Mutating a nanobody against a Holdemania massiliensis glucosaminidase domain-containing protein

The starting design is a nanobody that meets its target, a glucosaminidase domain-containing protein from Holdemania massiliensis, mainly through the CDR2 and CDR3 loops. All structures and binding outcomes here are computational estimates, and none has been measured.

Target sequence: MTVVELYQPDEPAYTSDMDVSWHEWQPIGKAAGVVPVALLDLAEEYNINPVYAAAVFVLETDWGSSSAWLNNHNPAGIRCGDRYCKYGTATDGLRRMMEIMADYYTNGLTTVAQQRSLWSETEDTEQIVQLMIQLAEGK

Starting nanobody: QVQLVESGGGLVQPGGSLRLSCAASRSILGLLIVGWYRQAPGKERESVASHTLGGITDYADSVKGRFTISRDNAKNTVYLQMNSLKPEDTAVYYCTTQRPGGRPLSWGQGTQVTVSS

A model of the two together, with the target as the first chain:
Amino acid sequence: MTVVELYQPDEPAYTSDMDVSWHEWQPIGKAAGVVPVALLDLAEEYNINPVYAAAVFVLETDWGSSSAWLNNHNPAGIRCGDRYCKYGTATDGLRRMMEIMADYYTNGLTTVAQQRSLWSETEDTEQIVQLMIQLAEGK
Amino acid sequence: QVQLVESGGGLVQPGGSLRLSCAASRSILGLLIVGWYRQAPGKERESVASHTLGGITDYADSVKGRFTISRDNAKNTVYLQMNSLKPEDTAVYYCTTQRPGGRPLSWGQGTQVTVSS
């Protein structure tokens, strides 16, 4: 089975306590130098699919280079009105990202497609899925 | 299209309280982030408080501990309880809805809050 067959828009945005394979996933290659370890720890804490969380991070921060991430500690492009929200620390911003993702899946938005259709001003579900595939393949 | 109507503004003395209401024309509030924003004369509109579907709140530092946002989904209404008001809180207050990663989708017409002795 190829990685493409593994990830589709209906991929779960969350993990269950019974699926420990997500706990072992680690980014490799370019992503390993970009995705914060704290993101993976927080994804586990909130039962967020870590490949999905990493893909959102990569997309929203343009591989860790965006001013919203670097200056506002805002990894998910969360808006406070017309400007990006600002958080006190990088961990604070990563936690808020996970809190909203968890808020969504506990209220029935359980797939990547469902969350991205309400999160982003533009439709980016396929970009996220392609990034998930890329990250899982180590490219 | 959600129509939003703010109410509850007025003139109040420093140290006083007001409760703002924002009534929505549809029951969409439970799917979006709702927020309160304010604009003082000659200044840019700024976020005051926001409230997500599951109850996560965020506040501007200048209002933390004094303002409380809440929502009543059964009434399609969002509230902003404003306590210990200061002259610096004088502004037109707007209610809005938005996606987490999006700009505000719709705005109300605003309600004036004036804090003056």

Numbering runs sequentially along each chain, not by an antibody scheme, and residues are the binder's unless marked as the target's. CDR2 lies along a helical stretch of the target from Arg96 to Asn107, with binder Asp58 forming a salt bridge to target Arg96. CDR3 reaches between the target's loop around Arg79 and its segment around Trp119, hydrogen bonding to the backbone of both. Each variant is made from, and compared with, the current lead, initially this design.

1. What does glycine in place of Arg99 do in CDR3? Result: the variant ranks about the same, and the lead is unchanged. Arginine hydrogen bonds to the backbone of target Ser117 and rests against target Leu118, whereas glycine only grazes that region. The pose shifts, and new contacts from Leu31, Ile33 and Ser50 may offset the losses.

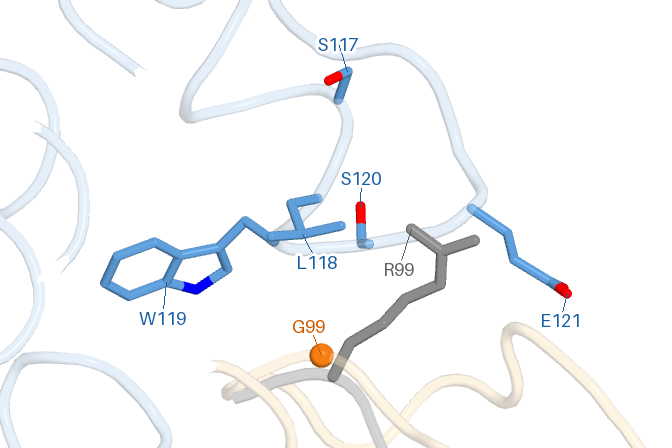
Glycine in place of Arg99 near target Ser117 to Glu121, with the old side chain gray, the new one orange and target residues blue. Here and below, any dashes link polar atoms that lie close in one sampled model; the discussion ignores those that don't recur across predictions.

2. How do leucine in place of Gly54, phenylalanine in place of Pro100 and tyrosine in place of Gly101 fare together? Result: they rank far worse. The original residues make backbone hydrogen bonds to target Asp103, Arg79 and Trp119, respectively, and the variant cannot be placed reliably. Bulky side chains may crowd these close approaches, though no single mutation can be blamed.

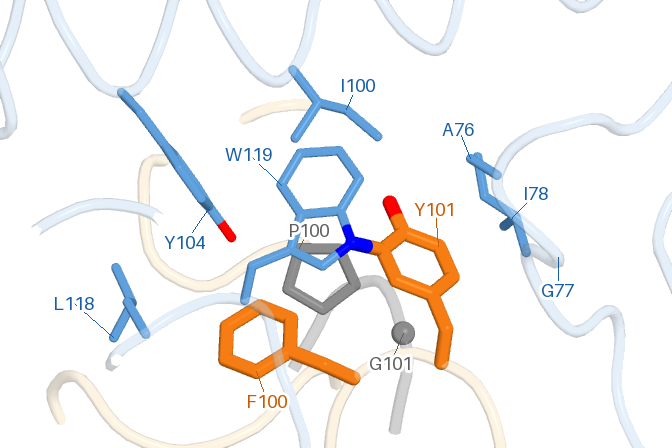
Phenylalanine in place of Pro100 and tyrosine in place of Gly101, with target residues including Ile100, Tyr104 and Trp119.

3. What about proline in place of Gly101 alone? Result: the calculation strongly disfavors it. This CDR3 glycine bonds backbone to backbone with target Trp119, and no dependable binding geometry emerges with proline. Proline lacks an amide hydrogen and restricts backbone angles, either of which could disrupt the loop.

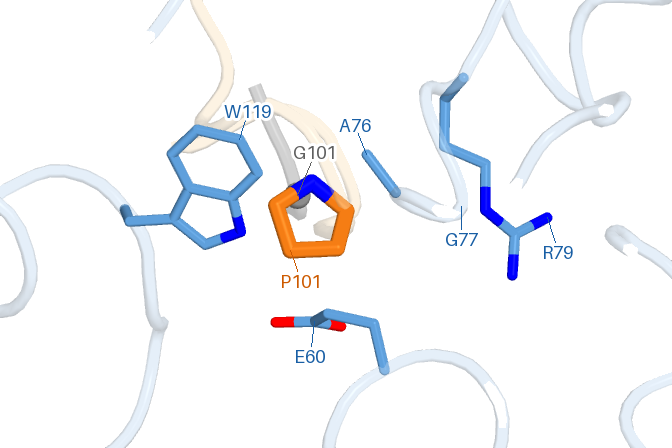
Proline in place of Gly101, with target Glu60, Ala76, Gly77, Arg79 and Trp119.

4. How does arginine in place of Gln98 fare in CDR3? Result: it ranks far worse. Glutamine only brushes target Arg79 and Gly81, yet the variant's placement becomes uncertain. A longer, positive side chain near target Arg79 may bring both crowding and repulsion.

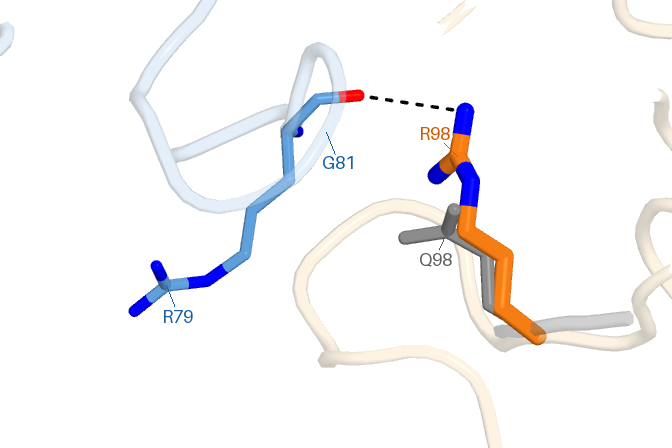
Arginine in place of Gln98, with target Arg79 and Gly81.

5. What follows from glutamine in place of Gly102? Result: the variant is strongly disfavored. This CDR3 glycine makes only glancing contact with target Arg79, Trp119 and Glu121, and the variant finds no convincing position. Glycine's small size or flexibility probably matters more than its contacts.

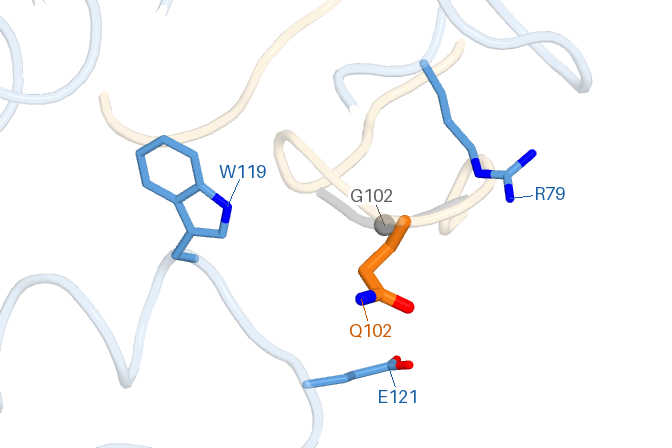
Glutamine in place of Gly102, with target Arg79, Trp119 and Glu121.

6. What does serine in place of Arg103 do in CDR3? Result: it ranks better and becomes the current lead. Arginine lies against target Arg79, bringing two positive charges together, while the small, neutral serine touches target Glu121. Relief of repulsion is a likely explanation. The pose also shifts: Pro100 and Gly101 lose their backbone bonds to target Arg79 and Trp119, while Gly101 and Gly102 gain bonds to target Ala76 and Gly77.

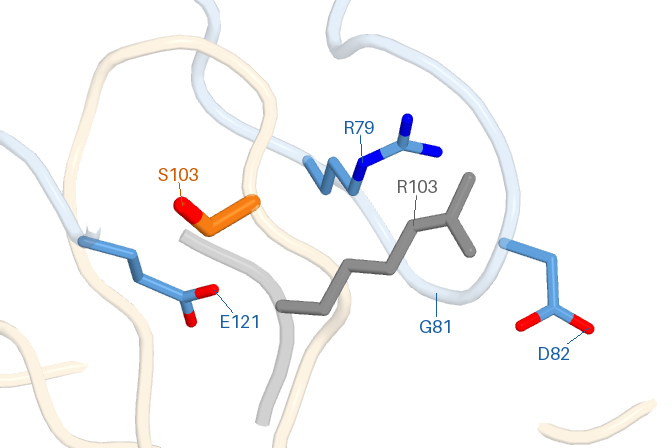
Serine in place of Arg103, with target Arg79, Gly81, Asp82 and Glu121.

7. How does valine in place of Leu53 fare in CDR2? Result: the calculation disfavors it. Leucine contacts target Asn107, but the shorter valine sits against target Ile100 in a shifted pose. CDR3 loses hydrogen bonds to the backbone of target Ala76, Gly77 and Arg79, so the cost may lie in that rearrangement.

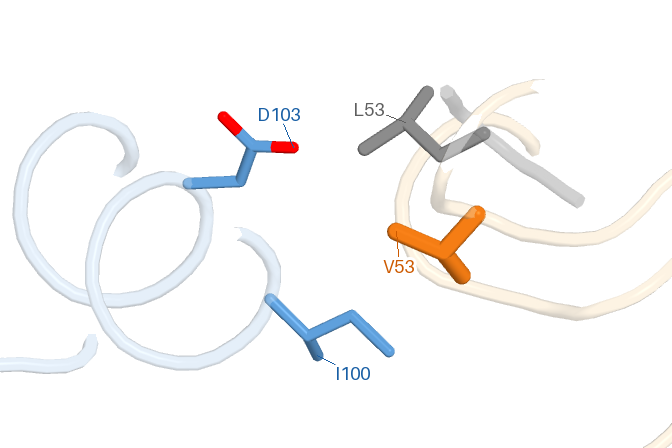
Valine in place of Leu53, with target Ile100 and Asp103 and the old binder laid onto the new pose.

8. What about phenylalanine in place of Leu32, tyrosine in place of Thr52 and valine in place of Leu53 together? Result: the trio ranks better, and all three are carried forward. In CDR2, Thr52 hydrogen bonds to target Asp103, whereas tyrosine reaches target Arg96 with a hydrogen bond and lies against it and target Ile100. Val53 now meets target Tyr104 as well as Asn107, and the Asp58 salt bridge returns. In CDR1, Leu32 grazes target Leu118, but phenylalanine has no lasting contact. This variant cannot apportion credit, though valine's effect appears to depend on its companions.

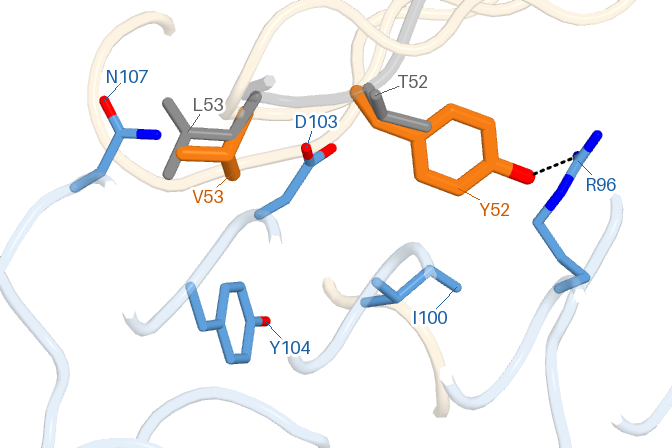
Tyrosine in place of Thr52 and valine in place of Leu53, with target Arg96, Ile100, Asp103, Tyr104 and Asn107.

9. How do tryptophan in place of Tyr52, phenylalanine in place of Gly102 and proline in place of Ser103 compare? Result: the combination ranks far worse, with no trustworthy arrangement of the complex. In the lead, Tyr52 bonds to target Arg96, Gly102 skims the target loops, and the Ser103 backbone bonds to target Glu121. Any of the three could be responsible, although losing Gly102 is also costly in variant 5.

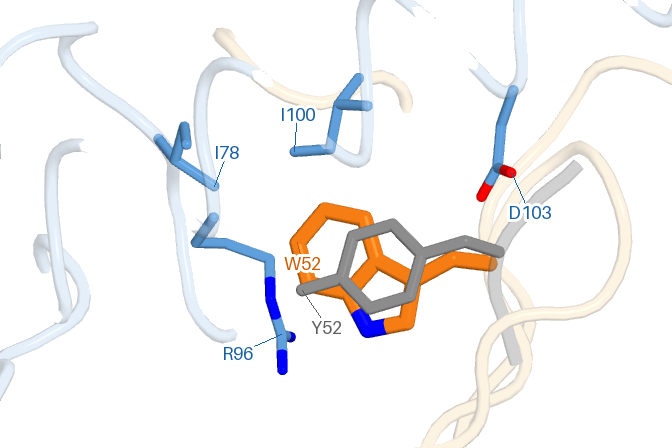
Tryptophan in place of Tyr52, with target Ile78, Arg96, Ile100 and Asp103.

10. What does isoleucine in place of Pro104 do in CDR3? Result: it is favored by the calculation and joins the lead. Proline rests on target Gly81 and Asp82. Isoleucine keeps the first contact and makes a backbone hydrogen bond to the second, plausibly using the amide hydrogen that proline lacks. The Gly55 and Ile56 backbones also gain bonds to target Asp103, although some contacts elsewhere are lost.

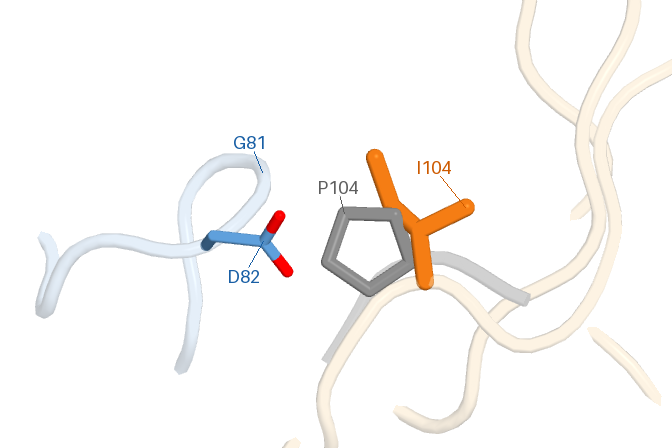
Isoleucine in place of Pro104, with target Gly81 and Asp82.

11. What follows from serine in place of Gly101? Result: it ranks far worse. In the current lead, glycine again has its backbone bond to target Trp119. Serine keeps that bond, adds another and touches target Gly77, while Ile56, Gln98 and Arg99 each lose a contact. The local contacts do not explain so large a drop; together with the proline result, it suggests a need for glycine's backbone freedom.

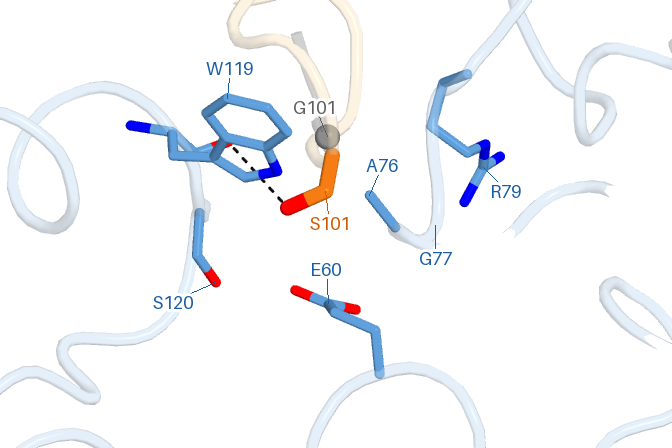
Serine in place of Gly101, with target residues including Gly77, Arg79 and Trp119.

12. How does glutamate in place of Asp58 fare in CDR2? Result: the variant ranks worse. Both acids form the salt bridge with target Arg96, but with glutamate, Ile56 and Ile104 lose their backbone bonds to target Asp103 and Asp82. The extra methylene may nudge the binder out of its close fit.

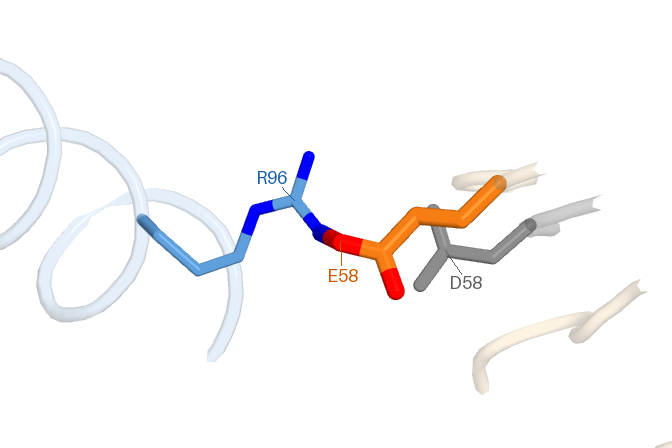
Glutamate in place of Asp58, with target Arg96.

13. What happens with leucine in place of Phe32, restoring the original CDR1 residue? Result: the reversal is strongly disfavored. Leucine contacts target Leu118, where phenylalanine has no steady partner, but the pose shifts. Tyr52 leaves target Ile100, and Gly55 and Ile56 lose their bonds to target Asp103. Phenylalanine thus matters in this lead, perhaps by supporting the loops from within.

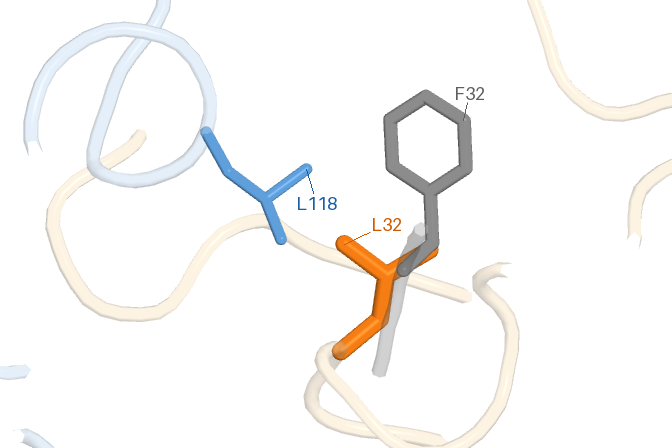
Leucine in place of Phe32, with target Leu118.

14. What does threonine in place of Ile33 do in CDR1? Result: the calculation disfavors it. Neither residue touches the target consistently, yet Gly54 and Gly55 lose their bonds to target Asp103. The smaller, more polar side chain may brace CDR2 less well.

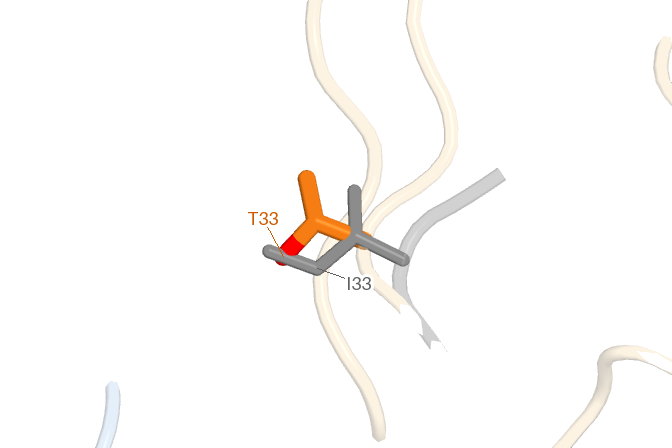
Threonine in place of Ile33, with no target residue close enough to be drawn.

15. How do valine in place of Ile56, glutamate in place of Asp58 and histidine in place of Pro100 fare together? Result: they rank far worse. Isoleucine covers target Glu99, Ile100 and Asp103, whereas valine meets only target Arg96, and Glu58 makes no salt bridge. Histidine keeps proline's contacts with target Arg79, Ile100, Tyr104 and Trp119. With the Gly54, Gly55 and Ile56 bonds to target Asp103 gone, the damage appears centered on CDR2, though the mutations' shares are unresolved.

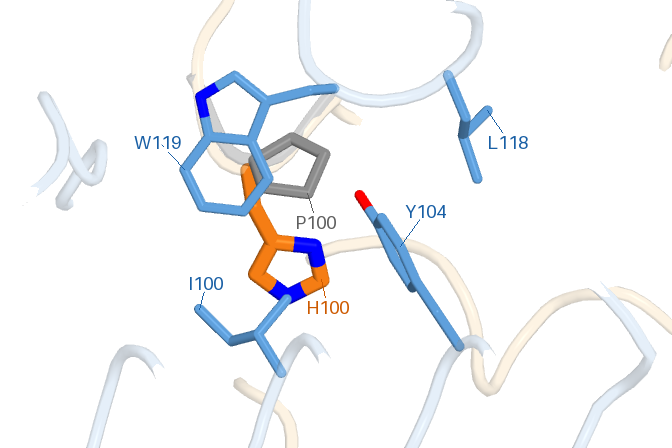
Histidine in place of Pro100, with target Ile100, Tyr104, Leu118 and Trp119.

16. What about isoleucine in place of Gly30 in CDR1? Result: it is strongly disfavored. Glycine has no steady contact, while isoleucine reaches target Asn107. However, Gly55 and Ile56 lose their bonds to target Asp103, and Ile104 leaves target Gly81. The added bulk may unsettle the neighboring loops.

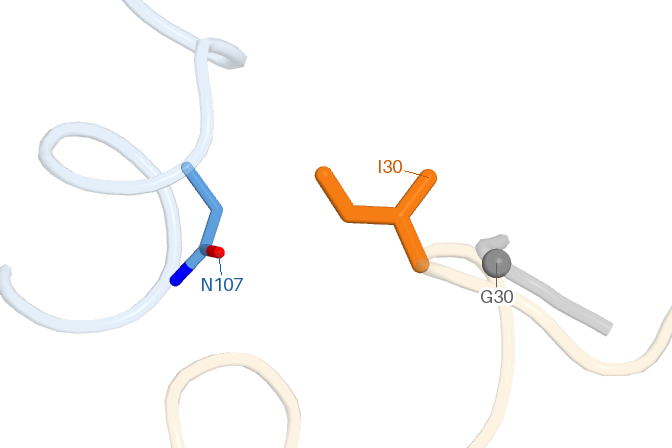
Isoleucine in place of Gly30, with target Asn107.

The best design is variant 10, carrying Phe32, Tyr52, Val53, Ser103 and Ile104. It ranks far better than the start, and its predicted interface is moderately confident.

Final nanobody: QVQLVESGGGLVQPGGSLRLSCAASRSILGLFIVGWYRQAPGKERESVASHYVGGITDYADSVKGRFTISRDNAKNTVYLQMNSLKPEDTAVYYCTTQRPGGSILSWGQGTQVTVSS

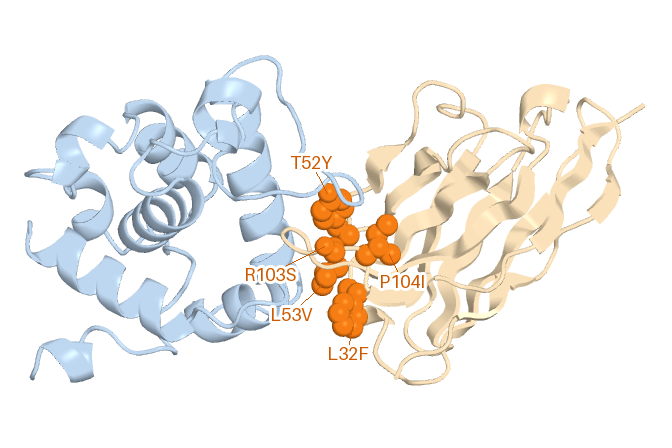
The whole final complex, with the target pale blue, the binder pale orange and side chains that differ from the start as orange spheres.

Along the target's helix, the predictions favor a CDR2 whose Gly54, Gly55 and Ile56 backbones bond to target Asp103. Tyr52 and Ile56 supply nonpolar surface against target Ile100, Val53 meets target Tyr104 and Asn107, and the short acid Asp58 pairs with target Arg96. Behind them, the predictions prefer aromatic Phe32 and hydrophobic Ile33, although neither steadily touches the target.

In CDR3, they favor glycines at 101 and 102, a small neutral residue at 103, and isoleucine at 104, whose backbone can bond to target Asp82. Pro100 lies against target Ile100, Tyr104 and Trp119 and bonds to the backbone of target Arg79, while the Arg99 side chain appears dispensable in the starting design. The predictions argue against positive charge at binder positions 98 and 103 near target Arg79, against replacing Gly30, Gly101 or Gly102, and against new contacts gained at the cost of the backbone bonds to target Asp103.